Client: The target is phosphoribosyl-AMP cyclohydrolase from Chromobacterium violaceum.

Target sequence: MSSVSASWLDEVKWDDKGLVTAIAQDAASGRVLMVAWMNRESLQLTADTGIAHYWSRSRRKLWKKGEESGHLQTVRELRLDCDGDVIVMQIEQIGGIACHTGRESCFYRRFENGGWTTVDAVLKDPRAIYHP

Starting antibody Fv, numbered sequentially along each chain: VH: QVQLQQSGPRLVRPSQTLSLTCAISGDSINAENTYYSWIRQSPSRGLEWLGRTFPYEGGLNDYAVSVKSRITVNPDTSRNQFTLQLNSVTPEDTALYYCARTQHLPGLKKEFYWGQGTLVTVSS VL: QSALTQPASVSGSPGQSITISCTGTSSDVGYLGSVSWYQQHPDKAPKVLLYDVSKRASGVSSRFSGSKSGNTASLTISGLQAEDQADYHCSSIPIIKNEVFGGGTKLTVL

In silico complex, binder last:
């Protein structure tokens, strides 16, 4: 069977809602900053512009990380996992704050002593990010 | 209907700065998911992408490695235009210069617009 | 910094089909999915024919089609017409790399 108008986007294994998991990893430190979702449009925009674009499941719309704050994510590399259903992005986080809580990473709680303990500092007051 | 109109000098002396302007009519330069490029064309090198700017993204820029040390592309949202500045020009910068607009639309579609071209000669 | 390689010229007769190739010289000709094709008539600006390998720009005839295999993208023009005589350029826009163009192909319609 030949592929009519085959696209590199067709190599991605999209889920039943047309989405793929995207992991944003800091290119310099290797730290995982956040996990979000992409659809075909957001992935195409990301690839074409080098600026990370996601799909907001709750708002059902394109989501450009840092659009309001100016803390965009510039992309250095995209990789697709062996099953084709997860993307890892090597990114530079402008402003160093990937999380809406004002922390470097959204993964700021560590399991310890039977619970989830906040172990990362707030580096910038969230109100200063969105209400400058 | 979107149009791109180029202006600027057609003769520049070596070591000076080449400055060109591209004005957009029919839509805002700050339209969402839209970016603007400069491309030049010469008989010896063909088409050559120089750089782009993302005005909606706060004026982020990408530049070709070959000119990165000499080039600036600046959006001016108040005048609905963007400029090319290429410093320290030599005769090898003689070319036909184009500005271009790329807009991403829903449904994985794109729209493309090109200026009319400006022949710039670099000579003494 | 990868150059895209195109044949210098191709020719065909009215009503026939021709194909113009565009080959990346590097495994990092990143997104073949971002390959574009341009038509340029003498003394005119380039006009986008195809983008993202196979998508036609607005107003472009279905006689123009695009495909890829490995590191080679192809533009096919079917039902050649006299007005198809022009220069044809390919380009690629990878994430981390600048847009690069092929050297261009002069199509002559005999």
């Amino acid at each position: 069977m030949s592929s009519v108008s085959a696209s590199w986007l067709d190599e991605v294994k999209w889920d039943d809602k047309g989405l793929v998991t995207a992991i944003a990893q800091d290119a310099a430190s290797g730290r995982v900053l956040m996990v979000a979702w992409m659809n075909r449009e957001s992935l195409q925009l990301t690839a074409d512009t080098g600026i990370a674009h996601y799909w907001s499941r709750s708002r059902r719309k394109l989501w450009k990380k840092g659009e309001e704050s100016g803390h965009l994510q510039t992309v250095r590399e995209l990789r697709l996992d062996c099953d084709g259903d997860v993307i890892v992005m090597q990114i530079e986080q402008i402003g160093g704050i990937a999380c809406h809580t004002g922390r470097e990473s959204c993964f700021y709680r560590r399991f310890e002593n039977g619970g989830w303990t906040t172990v990362d500092a707030v580096l910038k007051d969230p109100r200063a990010i969105y209400h400058p | 209907q979107v149009q791109l109109q180029q202006s600027g000098p057609r003769l520049v002396r070596p070591s000076q700065t080449l400055s060109l302007t591209c004005a957009i009519s029919g839509d805002s330069i700050n339209a969402e998911n839209t970016y603007y490029s400069w491309i030049r064309q010469s008989p010896s090198r063909g088409l050559e992408w120089l750089g782009r700017t993302f005005p909606y993204e706060g004026g982020l820029n990408d530049y070709a490695v070959s000119v990165k040390s000499r080039i600036t592309v600046n959006p001016d949202t108040s005048r609905n235009q963007f400029t090319l500045q290429l410093n320290s020009v030599t005769p090898e910068d003689t070319a036909l210069y184009y500005c271009a607009r790329t807009q991403h639309l829903p449904g994985l579609k794109k729209e493309f617009y090109w200026g009319q071209g400006t022949l710039v000669t670099v000579s003494s | 910094q990868s150059a895209l390689t195109q044949p210098a010229s191709v020719s065909g007769s009215p009503g026939q089909s021709i194909t113009i190739s565009c080959t990346g010289t590097s495994s990092d000709v990143g997104y073949l999915g971002s390959v574009s094709w341009y038509q340029q008539h003498p003394d005119k600006a380039p006009k986008v024919l195809l983008y993202d390998v196979s998508k036609r720009a607005s107003g472009v005839s279905s006689r123009f089609s695009g495909s890829k295999s490995g590191n080679t993208a192809s533009l096919t023009i079917s039902g050649l017409q006299a007005e198809d005589q022009a220069d044809y350029h390919c380009s690629s826009i990878p994430i981390i790399k600048n847009e690069v163009f092929g050297g261009g192909t002069k199509l002559t319609v005999l």

Consultant: All structures and binding effects here are computed rather than measured, so they may be mistaken.

Client: What does the first step, heavy-chain Arg52Met, do?

Consultant: It is predicted to be very harmful. Arg52, in CDR-H2, hydrogen-bonds to the backbone of target Asp48 and Thr49. Methionine cannot donate those bonds, which may be why the variant has no reliable placement on the target. The start remains the incumbent.

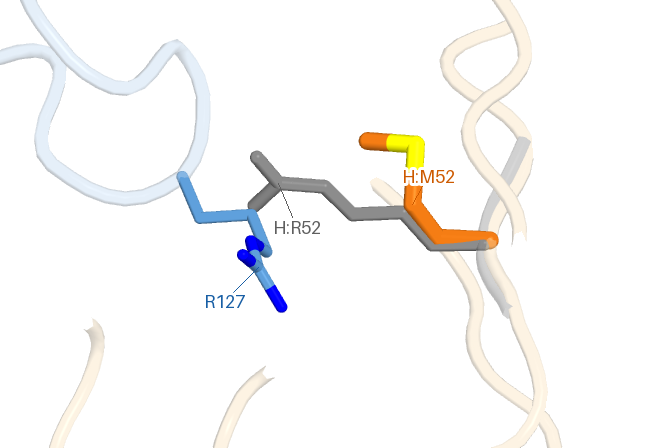
Heavy-chain Arg52Met near target Arg127, with the old binder overlaid on the new pose, the old side chain gray, the new one orange and the target's residues blue. In every panel, a dashed line is a polar contact in that particular model; the text goes by what most predictions agree on, which may be fewer bonds.

Client: And heavy-chain Glu57Gln?

Consultant: Computed binding is about level, so the incumbent stays. Glu57 touches target Ile51 and forms a salt bridge with Lys64, whereas neutral glutamine rests against target Lys64, Glu67 and Leu72. Heavy-chain Tyr56 also switches its hydrogen bonding from target Glu67 to His53 and Lys64. The salt bridge seems replaceable.

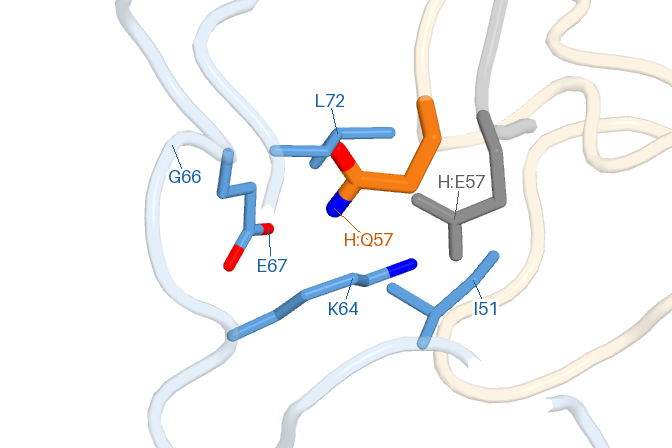
Heavy-chain Glu57Gln with target Ile51, Lys64, Glu67 and Leu72.

Client: What about heavy-chain Tyr56Glu/Pro106Gly/Lys110Ile?

Consultant: The modelled interface improves, and this becomes the incumbent. Position 56 trades a hydrogen bond to target Glu67 for a salt bridge with Lys64, although its new charge sits near Glu67. In CDR-H3, Gly106 only grazes target Glu41, as proline did, while Ile110 contacts target Gln44 in place of lysine's salt bridge with Asp48. Heavy-chain His104 gains a hydrogen bond to that aspartate. No single edit can take the credit.

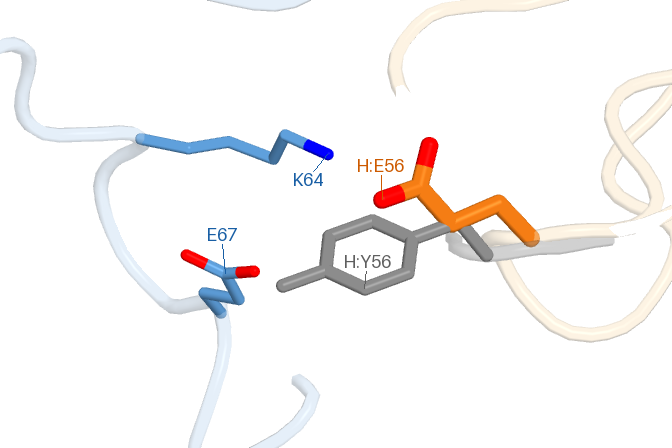
Heavy-chain Tyr56Glu with target Lys64 and Glu67.

Client: How does heavy-chain Asn33Met with light-chain Tyr31Ser/Ile96Gly fare?

Consultant: It is far less likely to bind, by the model, and is dropped. In the incumbent, Asn33 touches target Leu45, Tyr31 hydrogen-bonds to the backbone of target Leu78, and Ile96 lies against target Ala47, Val75 and Leu78. Shrinking both light-chain residues plausibly removes that support, but the new pose is too uncertain to tell.

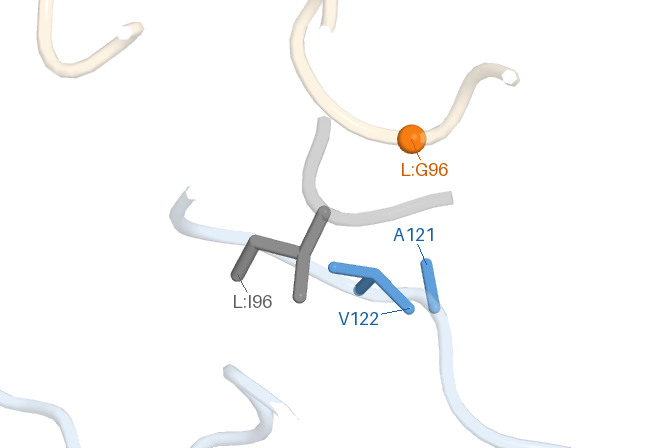
Light-chain Ile96Gly near target Ala121 and Val122, with the old binder overlaid on the new pose.

Client: What happens with heavy-chain Arg52Lys plus light-chain Leu32Gly/Ser34Val?

Consultant: Computed binding goes down sharply, with no dependable pose, and the incumbent holds. Lysine keeps the charge but may not reproduce arginine's hydrogen bonds to the target backbone. Glycine also removes the Leu32 side chain that meets target Trp8 and Leu80, while Ser34 only skims target Trp8 and Asp48. The blame could be shared.

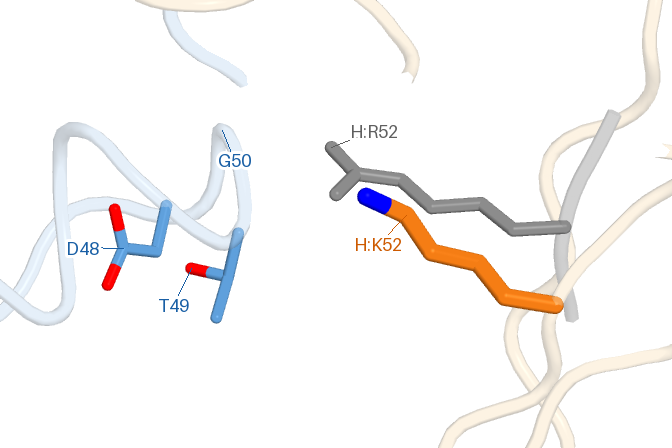
Heavy-chain Arg52Lys with target Asp48, Thr49 and Gly50.

Client: And heavy-chain Leu60Tyr/Leu108Gly/Ile110Lys?

Consultant: The modelled interface deteriorates severely, so these are not kept. Beforehand, Leu60 touches target Ile51, Ile110 touches target Gln44, and Leu108 nestles among target Leu9, Arg40, Glu41 and Gln44. Glycine would vacate that last site and loosen the loop. That is a plausible cause, but the variant gives no trustworthy structure to check.

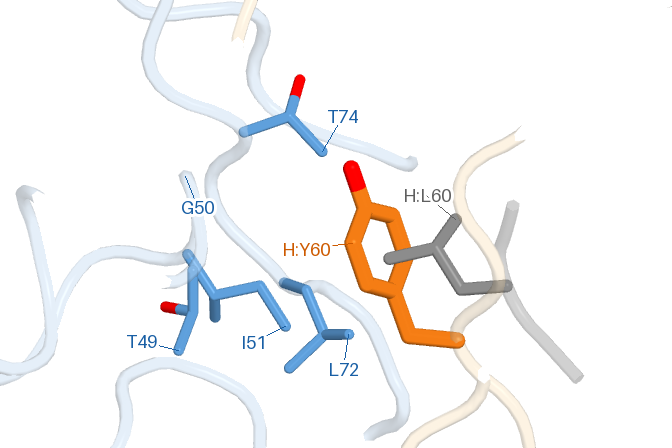
Heavy-chain Leu60Tyr with target Ile51, Leu72 and Thr74.

Client: What does heavy-chain Leu60Tyr do alone?

Consultant: The modelled interaction probably gets weaker, and the incumbent stays. Tyrosine keeps the contact with target Ile51 and reaches Thr74. Elsewhere, the light chain gains contacts near the target's N-terminus, but hydrogen bonds disappear between heavy-chain His104 and target Asp48, and between light-chain Asp52 and target Gln44. In this background, fitting the ring may disturb other contacts.

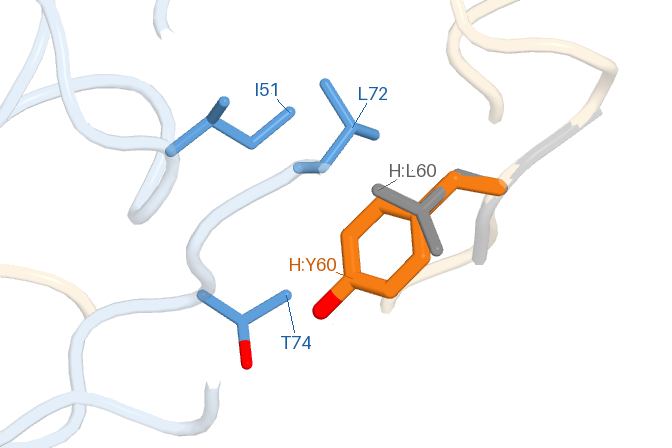
Heavy-chain Leu60Tyr beside target Ile51, Leu72 and Thr74.

Client: Suppose the step is heavy-chain Glu57Phe/Leu60Tyr/Ile110Lys.

Consultant: Computed binding goes up greatly, making this the incumbent. The pose shifts. Phe57 gives up glutamate's salt bridge but spreads across target Ile51, His53, Lys64, Glu67 and Leu72. Tyr60 covers target Ile51, Leu72 and Thr74, and Lys110 restores the salt bridge with target Asp48.

The two rings appear to suit the hydrophobic patch around target Ile51 and Leu72, though their contributions are not separated from lysine's. Because Tyr60 and Lys110 are accommodated here, suspicion for the earlier collapse leans toward Leu108Gly.

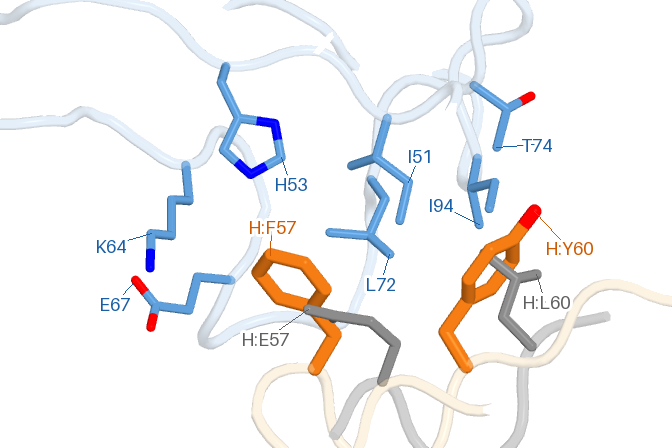
Heavy-chain Glu57Phe/Leu60Tyr with target Ile51, His53, Lys64, Glu67, Leu72 and Thr74.

Client: What about heavy-chain Tyr60Val?

Consultant: That edit is predicted to be harmful, so Tyr60 stays. Valine contacts target Leu72 but loses Ile51 and Thr74. It is hydrophobic, yet apparently too short to span the patch.

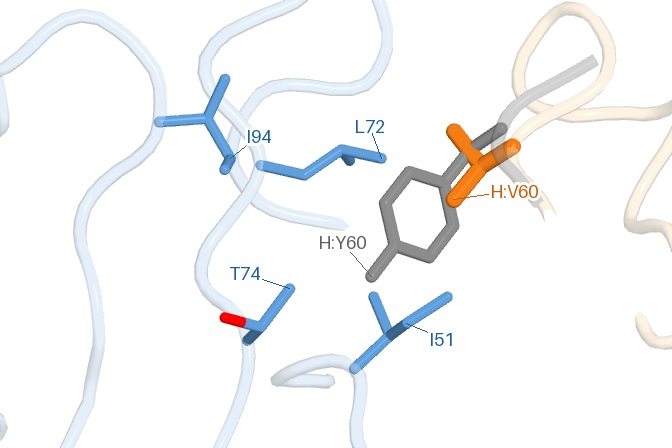
Heavy-chain Tyr60Val with target Ile51, Leu72, Thr74 and Ile94.

Client: And light-chain Ile93Lys?

Consultant: It is predicted to be slightly helpful and joins the incumbent. In CDR-L3, Ile93 has only marginal contact with target Ala47 and Asp48, and lysine merely brushes Asp48. Light-chain Ile95 gains contact with target Ala47. A positive charge near the aspartate may help, but no salt bridge appears.

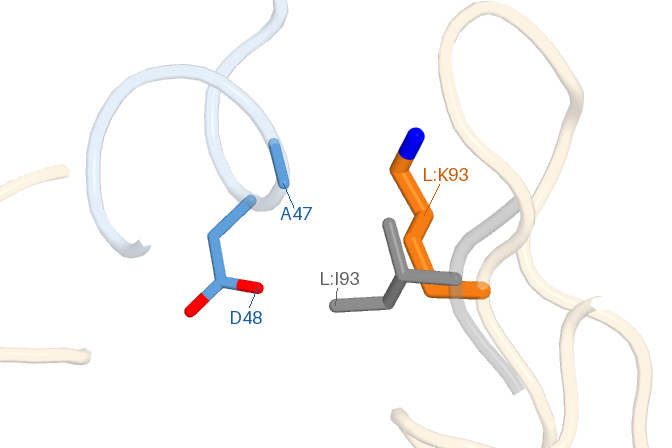
Light-chain Ile93Lys with target Ala47 and Asp48.

Client: How about heavy-chain Tyr60Val/Leu108Trp with light-chain Ser54Tyr?

Consultant: The modelled interaction gets much weaker, and the incumbent stands. Val60, already unfavorable alone, hardly reaches target Leu72. Trp108 contacts target Arg40 and Glu41 and makes a backbone hydrogen bond with Gln44, but loses leucine's contact with Leu9. Tyr54, replacing a serine that grazes target Ser5, gains target Ala6, Ser7 and a hydrogen bond to Asp10. Those additions apparently cannot offset the losses, which include heavy-chain Phe54 parting from target Ile51.

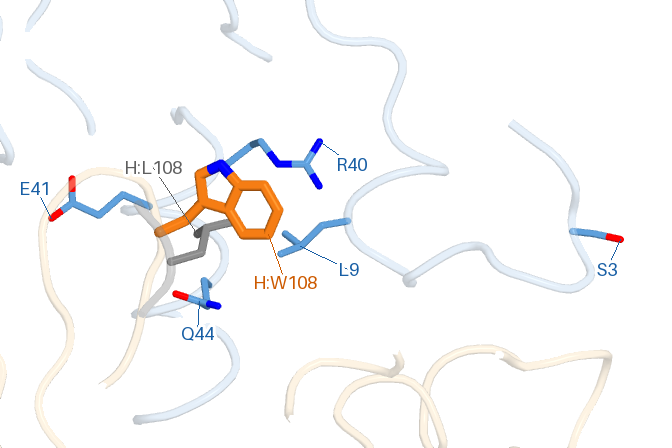
Heavy-chain Leu108Trp with target Leu9, Arg40, Glu41 and Gln44.

Client: What comes of heavy-chain Glu32Gln/His104Met with light-chain Ile95Val?

Consultant: The set is predicted to be harmless but no better, so it is not carried forward. Position 32 stays at the fringe of target Lys64. Met104 keeps target Leu45 and adds Gln44, while losing histidine's hydrogen bond to Asp48. Val95 keeps target Ala47 and exchanges Leu78 for Val75. These trades may roughly cancel.

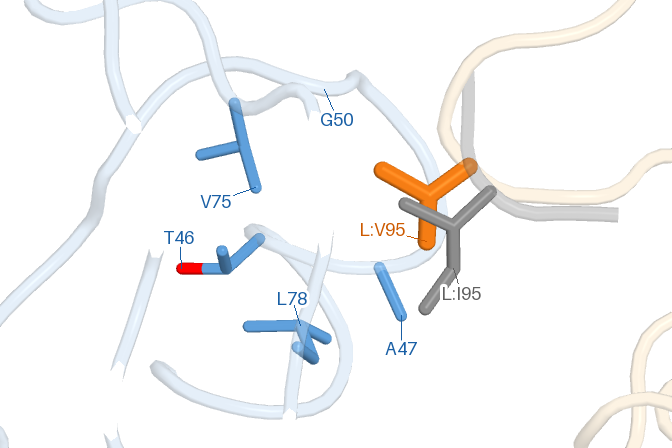
Light-chain Ile95Val with target Ala47, Val75 and Leu78.

Client: And heavy-chain Asn33Val/Glu56Ile/Leu105Ser?

Consultant: This variant is less likely to bind, by the model, and is set aside. Val33 still touches target Leu45, and Ile56 lies against target Lys64, but that lysine loses both Asn33's hydrogen bond and Glu56's salt bridge. Ser105 loses a faint contact with target Glu41. Replacing the lysine's polar partners with hydrocarbon is a likely cost, as is the lost hydrogen bond between heavy-chain His104 and target Asp48.

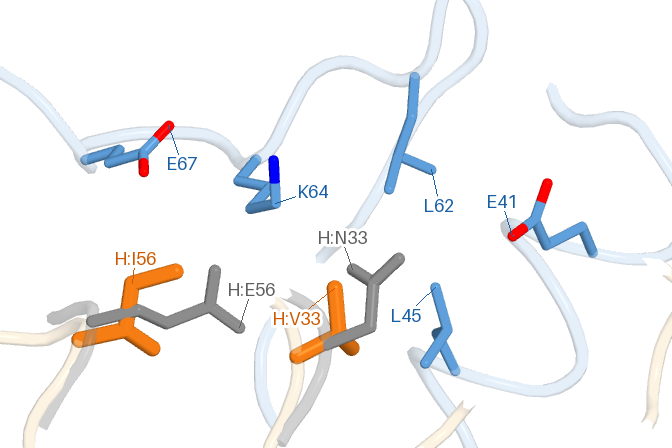
Heavy-chain Asn33Val/Glu56Ile with target Leu45, Lys64 and Glu67.

Client: What does heavy-chain Glu32Asp/Asn33Gly/Gly106Pro do?

Consultant: Computed binding is essentially unchanged, and the incumbent remains. Gly33 loses the contact with target Leu45 and the hydrogen bond to Lys64. However, Asp32 forms a salt bridge with that lysine, which Glu32 scarcely reached, and this may compensate despite nearby target Glu67. Pro106 has no consistent target contact, and glycine had little to lose.

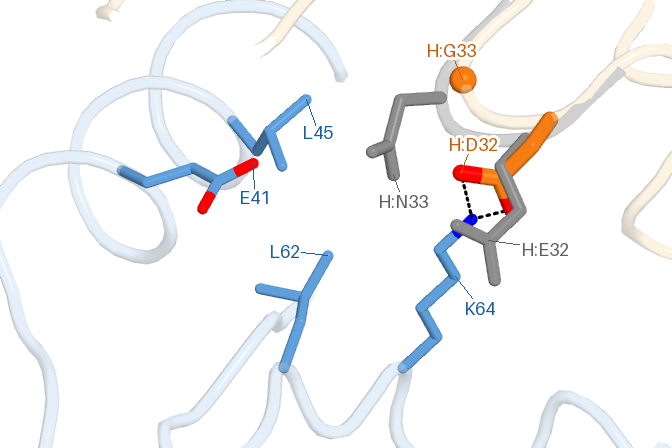
Heavy-chain Glu32Asp/Asn33Gly with target Glu41, Leu45, Leu62 and Lys64.

Client: Which design is best overall?

Consultant: The incumbent, carrying heavy-chain Tyr56Glu/Glu57Phe/Leu60Tyr/Pro106Gly and light-chain Ile93Lys, with heavy-chain Lys110 restored. Its computed binding is far above the start's, and its interface is confidently predicted.

Final sequence: VH: QVQLQQSGPRLVRPSQTLSLTCAISGDSINAENTYYSWIRQSPSRGLEWLGRTFPEFGGYNDYAVSVKSRITVNPDTSRNQFTLQLNSVTPEDTALYYCARTQHLGGLKKEFYWGQGTLVTVSS VL: QSALTQPASVSGSPGQSITISCTGTSSDVGYLGSVSWYQQHPDKAPKVLLYDVSKRASGVSSRFSGSKSGNTASLTISGLQAEDQADYHCSSKPIIKNEVFGGGTKLTVL

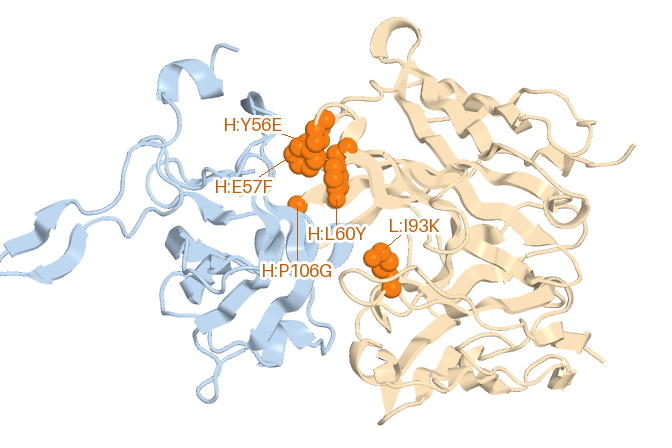
The whole final complex, with the target pale blue, the binder pale orange and side chains that differ from the start as orange spheres.

Client: So what does this target want from a binder?

Consultant: The predictions favor broad coverage of target Ile51 and Leu72 by heavy-chain Phe57 and Tyr60 together, with heavy-chain Phe54 and Tyr35 against target Thr49. Around target Asp48, they favor hydrogen-bond donors and positive charge: heavy-chain Arg52 for the backbone, supported by Lys110 and the apparently more replaceable His104. Target Lys64 seems to want a polar or acidic partner, here heavy-chain Asn33 and Glu56, though the supplying position can vary.

Aliphatic side chains complete the modelled interface, with heavy-chain Leu108 by target Leu9, Arg40 and Gln44, and light-chain Ile95 and Ile96 by target Ala47, Leu78 and Arg76.

The clearest things to avoid are methionine at heavy-chain 52 and valine at heavy-chain 60. With less certainty, since the edits come in groups, the predictions also disfavor glycine or tryptophan at heavy-chain 108, stripping the light chain's contacting side chains, and leaving target Lys64 with only nonpolar partners.